# Reading a minibinder interface with ribosomal protein uL10

The target is large ribosomal subunit protein uL10 from Candidatus Dependentiae.

Target sequence: MNRQEKQLIIDHIKNEFEDSNSSFIVGMQGLTVDSVQQLRKSLRAEGAKLKVAKNTLLKRATQDLNLAIDIAPYFKQQIAVVFAKDNASEIAKIISKASKENKNLTLVAGTIDNKVINKPQIEFLASLPSKDVLRAQVIGTIQAPITGLATVLNQTILKLLFALKQIAEKQEE

Starting binder sequence: ESEMIRRYKEVLKQAYEYERQLKRQIAESSSEKEIKMLRMQLEPVGIIIIMGEGGLKRQIAREAQ

The predicted pose of the binder on its target:
């Protein structure tokens, strides 16, 4: 692969990052073809796409975008990026579940709005109720009480933020 | 400024204040167990701030048109 072909791939990766609201970088070393295809199918159902990239090209693309992602520990692994739009929580759930079910799938890092997020932050996203569950909880049966001031405050702020985002999206229509 | 922008700013104000409180508690604590717990609470706050700042920026751009 010559320099011009590598640069075209790098530019394509950069455009995918810029066109997506969120992304997730995963290691797939030793993952079977069947497991990868199941992951692709789950991601496609939620409107996300998984793209495998050479580590050096991905490193170049993230450096060009000033994303402080350290992929050096994963240099020997096959690395892929999941690109998602407005459903980061749902995609995080899919990836987190898949990683718990298969040791060969590792979660490296991610981005939201071109800002780097770490593994604990991705796990927090994965723990959030879906938009449908949140809507049902407001209308239907009360969920169990949450203890701890910090946990309750974080969930309250996040619910307000999601509500504001939904209202803003309706104004665009 | 619009009501939507005000609401974004209020959510961010609360998130920044909470982040500041957690960092202060970490700095004042001598318990490694307590510090670990407080740092775990900082991670969700970081996400709220990232998403809130992005939302505010997009809302300001939308209303400038």
């Amino acid at each position: 692969m010559n320099r011009q072909e590598k640069q075209l791939i790098i530019d394509h990766i950069k455009n995918e990052f810029e066109d997506s609201n969120s992304s997730f970088i995963v290691g797939m070393q030793g993952l079977t073809v069947d497991s990868v295809q199941q992951l692709r199918k789950s991601l496609r159902a939620e409107g996300a796409k998984l793209k495998v990239a050479k580590n050096t090209l991905l490193k170049r693309a993230t450096q060009d975008l000033n994303l402080a992602i350290d992929i050096a520990p994963y240099f020997k692994q096959q690395i892929a990026v999941v690109f998602a739009k407005d459903n980061a929580s749902e995609i995080a759930k899919i990836i987190s579940k898949a990683s718990k079910e298969n040791k060969n799938l590792t979660l490296v890092a991610g981005t939201i709005d071109n800002k780097v997020i770490n593994k604990p932050q991705i796990e927090f996203l994965a723990s959030l109720p879906s938009k449908d569950v949140l809507r049902a909880q407001v209308i239907g049966t009360i969920q169990a009480p949450i203890t701890g001031l910090a946990t309750v405050l974080n969930q309250t702020i996040l619910k307000l933020l999601f509500a504001l985002k939904q209202i803003a999206e309706k104004q665009e229509e | 400024e619009s009501e939507m922008i005000r609401r974004y700013k209020e959510v961010l104000k609360q998130a920044y204040e909470y982040e500041r409180q957690l960092k202060r508690q970490i700095a004042e604590s001598s318990s490694e167990k307590e510090i670990k717990m407080l740092r775990m609470q900082l991670e969700p706050v970081g996400i709220i701030i990232i998403m809130g700042e992005g939302g505010l920026k997009r809302q300001i751009a939308r209303e400038a048109q």

All structures here, and the effects of every edit, come from computational prediction rather than measurement.

## 1. I47L

With the starting design as the baseline, predicted affinity following I47L increases greatly. In the binder's second helix, Ile47 lies against target Ile117, Gln121, Phe124 and Leu125. Leucine keeps all but Ile117, while binder Met4 and Arg62 gain contact with target Gln171 and Val45 with target Ile157. Leucine favors helices and branches farther from the backbone, which may seat the whole binder better. I47L joins the baseline.

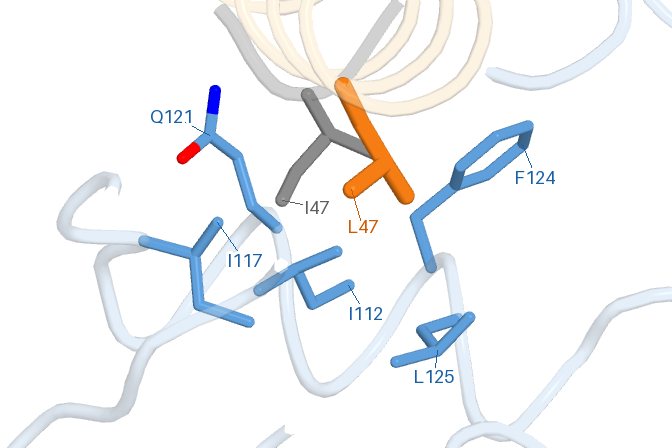
I47L beside target Gln121, Phe124 and Leu125, with the old side chain gray, the new one orange and target residues blue. The close-ups each come from a single predicted structure, whose polar contacts are dashed; a bond that most other predictions lack is treated as absent in the text.

## 2. Y8I

The Y8I mutant is predicted to perform worse than the baseline. Tyr8, in the binder's first helix, touches target Leu164 and Ile167 and hydrogen-bonds to Gln171. Isoleucine retains only Ile167, probably because it lacks the ring's reach and the hydroxyl. Tyr8 stays.

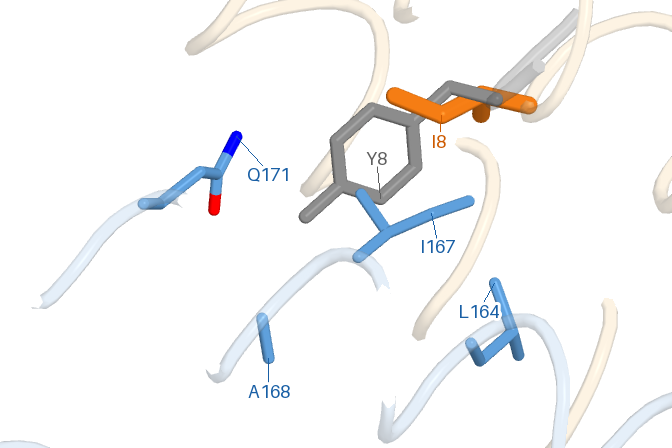
Y8I near target Leu164, Ile167 and Gln171.

## 3. Q59Y

Carrying Q59Y, the binder underperforms the baseline in predicted binding. Gln59, late in the second helix, hydrogen-bonds to target Gln171. Tyrosine merely rests against that residue, apparently a poor exchange for the bond. The edit is dropped.

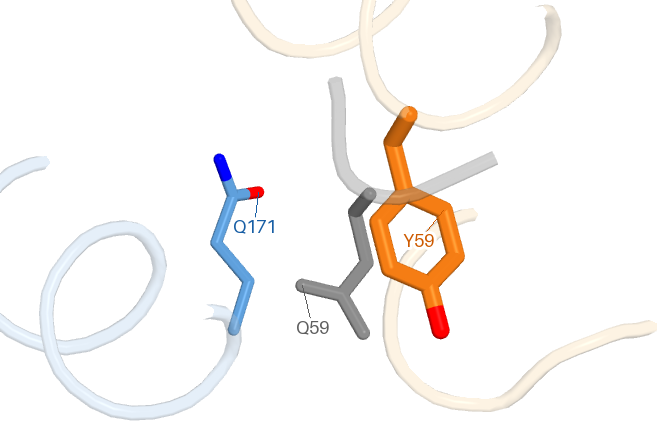
Q59Y beside target Gln171.

## 4. E43Q

After E43Q, the binder is expected to hold the target about as tightly as the baseline does. Glu43, in the second helix, hydrogen-bonds to target Asn118, touches Pro120 and makes a backbone hydrogen bond with Gln121. Glutamine preserves the Asn118 and Pro120 contacts, suggesting that the negative charge is dispensable. The baseline keeps Glu43.

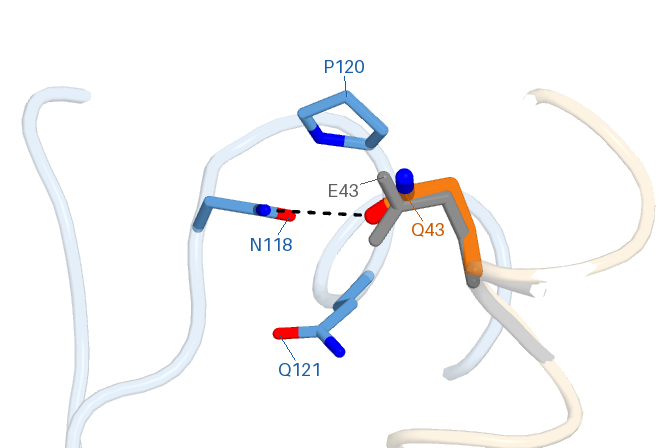
E43Q with target Asn118, Pro120 and Gln121.

## 5. P44Q

Owing to P44Q, the modelled complex strengthens. Proline and glutamine both touch target Phe124 and Ile157, and some contacts elsewhere disappear, so contacts do not explain the gain. Proline lacks the backbone NH that a helix uses for hydrogen bonding, and a flexible glutamine may relieve the second helix while still fitting the site. P44Q is carried forward.

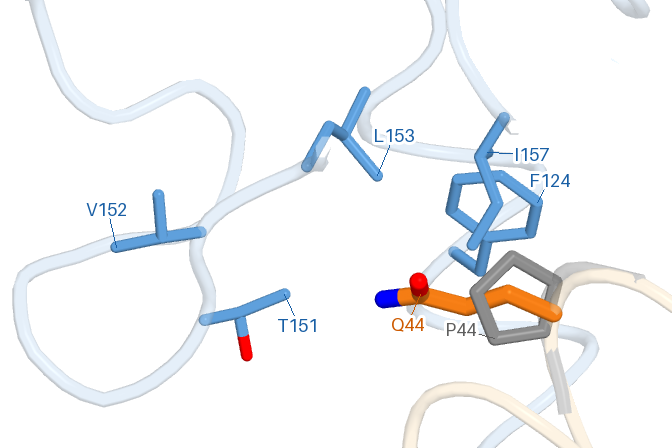
P44Q near target Phe124 and Ile157.

## 6. A15R

With A15R, the predicted hold on the target loosens sharply. Ala15, in the first helix, only grazes target Leu160. Arginine finds no stable partner, and the binder adopts a different pose. A long, charged side chain probably cannot be accommodated beside this hydrophobic surface. Ala15 remains.

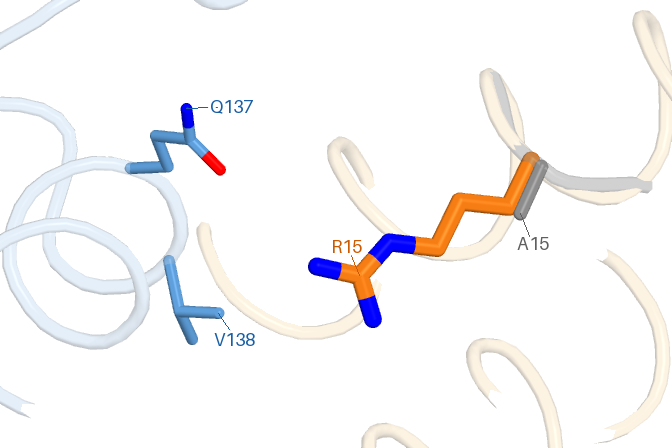
A15R near target Gln137 and Val138, with the old binder overlaid on the new pose.

## 7. R58Q

Predicted affinity following R58Q is maintained. Arg58, in the second helix, forms a salt bridge with Asp113 in a target loop, and glutamine substitutes a hydrogen bond. A neutral polar partner seems sufficient here, but the baseline retains arginine.

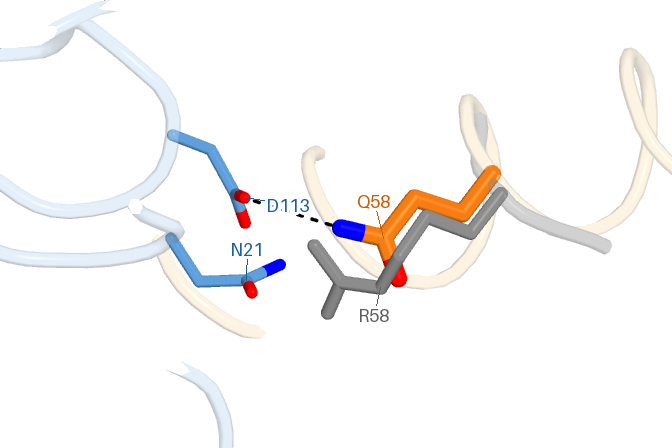
R58Q with target Asn21 and Asp113.

## 8. I50S

In the prediction, the I50S form performs far worse than the baseline. From the second helix, Ile50 covers Ile112, Lys115 and Ile117 on the target's strands. Serine reaches only Lys115, and the likely cost is leaving the target's isoleucines without a nonpolar partner. The edit is discarded.

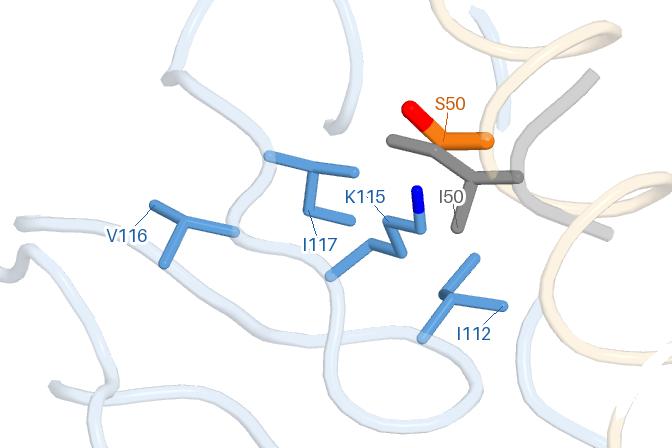
I50S facing target Ile112, Lys115 and Ile117.

## 9. Q59F

The binder carrying Q59F matches the baseline in computed binding. Phenylalanine gives up the hydrogen bond to target Gln171 but lies against both Gln171 and Ile167, while binder Val11 gains target Leu160 and Ala163. This packing, which tyrosine does not achieve with Ile167, may offset the lost bond. Gln59 stays.

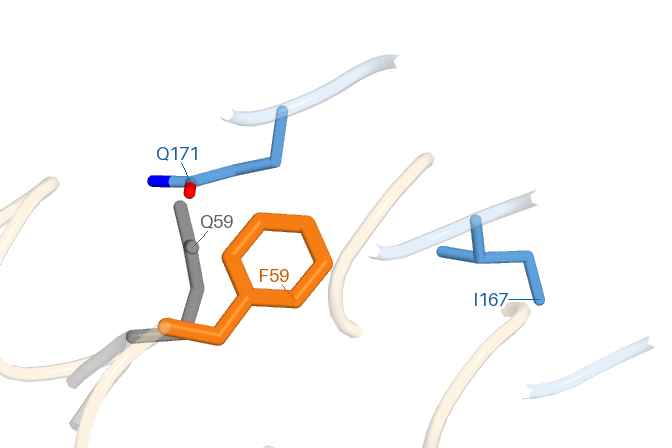
Q59F beside target Ile167 and Gln171.

## 10. Y18L

After Y18L, the modelled grip is about as tight as the baseline's. Tyr18, in the first helix, hydrogen-bonds to target Asn154 and contacts Thr156 and Ile157. Leucine only brushes this area, but binder Val11 and Gln14 gain target Leu160, and Met37 gains target Ala150, perhaps compensating. Tyr18 is retained.

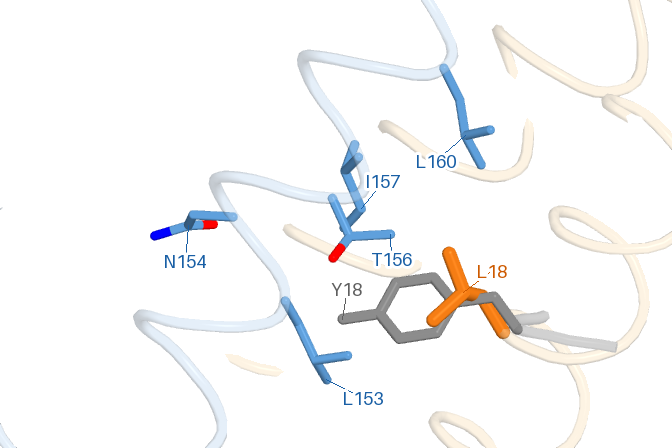
Y18L near target Asn154, Thr156, Ile157 and Leu160.

## 11. Q44F

Owing to Q44F, the predicted complex weakens greatly. Phenylalanine keeps glutamine's contacts with target Phe124 and Ile157 and adds Leu153, so lost contacts are not the explanation. It also has a backbone NH, so freedom from proline is not enough. The rigid ring may be too bulky here, and Gln44 stays.

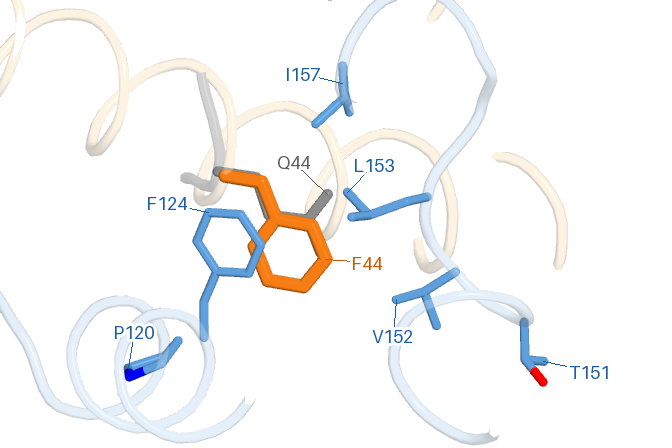
Q44F among target Phe124, Leu153 and Ile157.

## 12. L47W

With L47W, the computed hold loosens drastically. Leu47 nestles against target Gln121, Phe124 and Leu125, whereas the tryptophan mutant cannot be placed reliably on the target. Its contacts are therefore uncertain, though the large indole plausibly overfills the site. Leucine is kept.

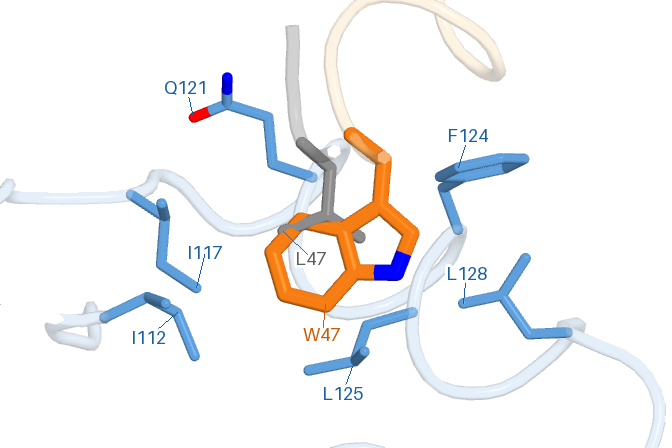
L47W with target Gln121, Phe124, Leu125 and neighboring residues.

## 13. V11L

Predicted affinity following V11L rises above the baseline's. Val11, in the first helix, touches only target Leu164, while leucine spans Leu160, Leu164 and Ile167. Binder Ala15 also gains Leu160, although Tyr8 loses Leu164. The longer side chain appears to fill available space along this hydrophobic face of the target helix. V11L enters the baseline.

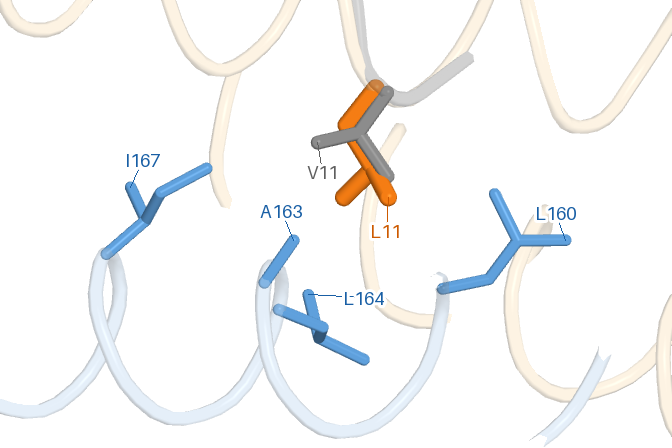
V11L against target Leu160, Leu164 and Ile167.

## 14. L47F

The L47F mutant is expected to perform far worse than the baseline. Phenylalanine keeps leucine's partners and also reaches target Ile112 and Ile117, but binder Ile50 loses Ile112 and Glu43 loses target Pro120. The ring may crowd its neighbors away. Together with isoleucine and tryptophan, this suggests a site selective for both shape and size. Leu47 stays.

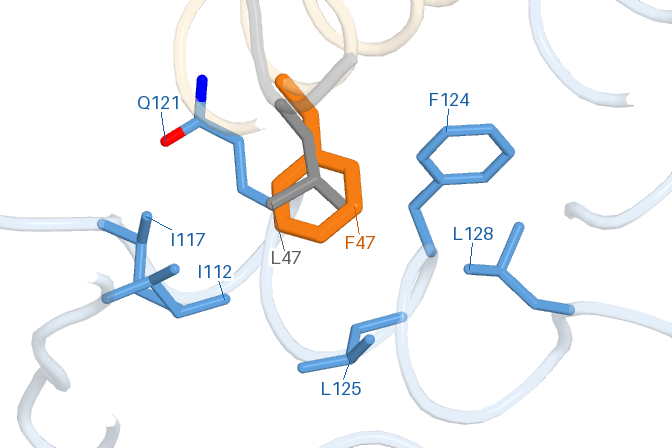
L47F among target Ile112, Ile117, Gln121, Phe124 and Leu125.

## 15. Q59F

Carrying Q59F, now alongside Leu11, the binder falls far short of the baseline in predicted binding. Phenylalanine loses target Gln171 altogether and touches only Ile167. Binder Arg7 and Leu11 lose Ile167, and Ala15 loses target Leu160.

The same edit is neutral alongside Val11, so Phe59 and Leu11 may compete for Ile167. An edit's effect can depend on the sequence around it. Gln59 remains.

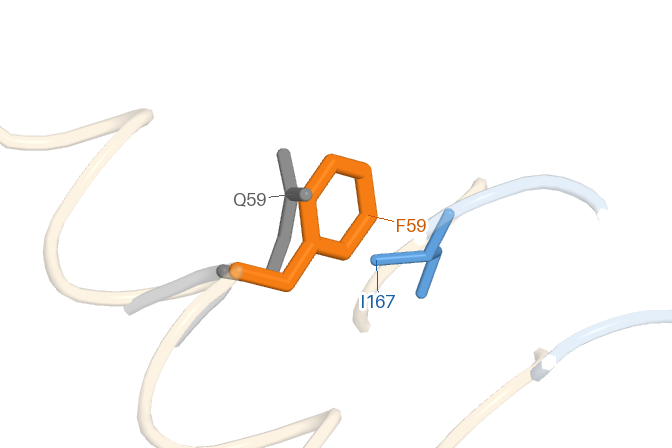
Q59F near target Ile167, with the old binder overlaid on the new pose.

## 16. E43Y

After E43Y, the binder is predicted to hold on about as tightly as the baseline does. Tyrosine loses the hydrogen bond to target Asn118 but lies against Asn118, Pro120 and Gln121 and keeps the backbone bond with Gln121. Packing seems able to replace the polar contact at this tolerant position. The edit is not adopted.

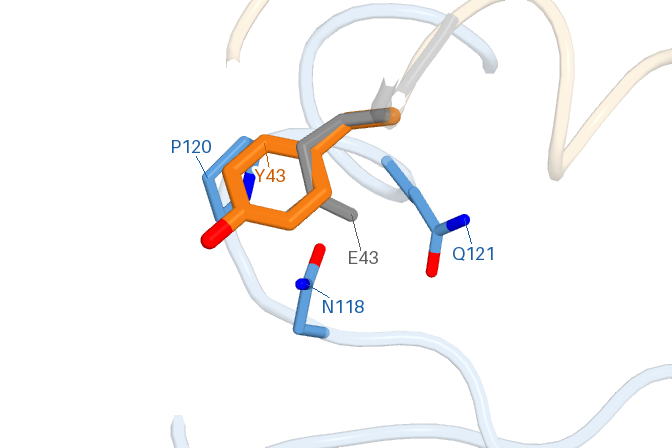
E43Y beside target Asn118, Pro120 and Gln121.

## 17. M4Q

With M4Q, the modelled complex stays about as strong as before. Met4, early in the first helix, touches target Ile167, Lys170 and Gln171. Glutamine keeps Lys170 and hydrogen-bonds to the backbone of Ile167, apparently an even trade. Met4 stays.

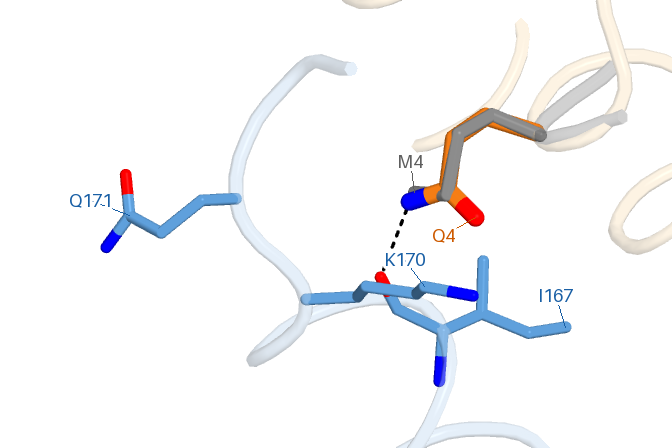
M4Q near target Ile167, Lys170 and Gln171.

## What the predictions favor

The best design combines I47L, P44Q and V11L, and its predicted binding is far better than that of the start.

Final sequence: ESEMIRRYKELLKQAYEYERQLKRQIAESSSEKEIKMLRMQLEQVGLIIIMGEGGLKRQIAREAQ

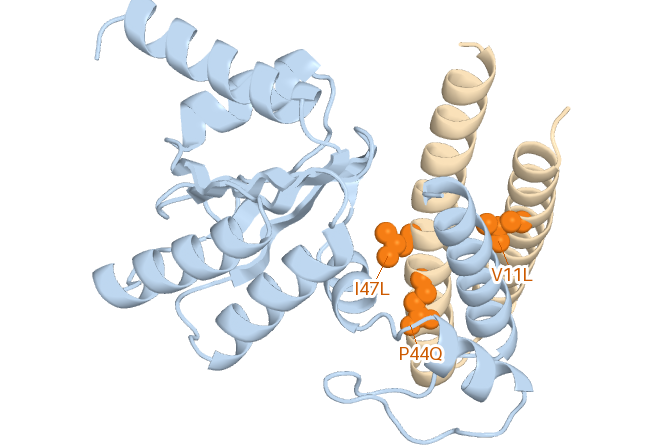
The final complex, with the target pale blue, the binder pale orange and the side chains changed from the start as orange spheres.

The predictions favor well-fitted aliphatic side chains at the heart of the interface. Binder Leu47 meets target Gln121, Phe124 and Leu125, Ile50 covers target Ile112 and Lys115, and Leu11 lies along target Leu160, Leu164 and Ile167. Binder Ile48 and Met51 also contact this hydrophobic surface, though neither is varied here.

Around that core, they favor glutamine at binder position 44, a small residue such as alanine at 15, and Tyr8 and Gln59 to hydrogen-bond with target Gln171. Binder positions 4, 18, 43 and 58 tolerate the alternatives tried.

The choices to avoid are aromatic rings at 44 or 47, arginine at 15, serine at 50, isoleucine at 8, and an aromatic at 59, especially phenylalanine alongside Leu11. In these models, extra bulk helps only where the target appears to have room for it.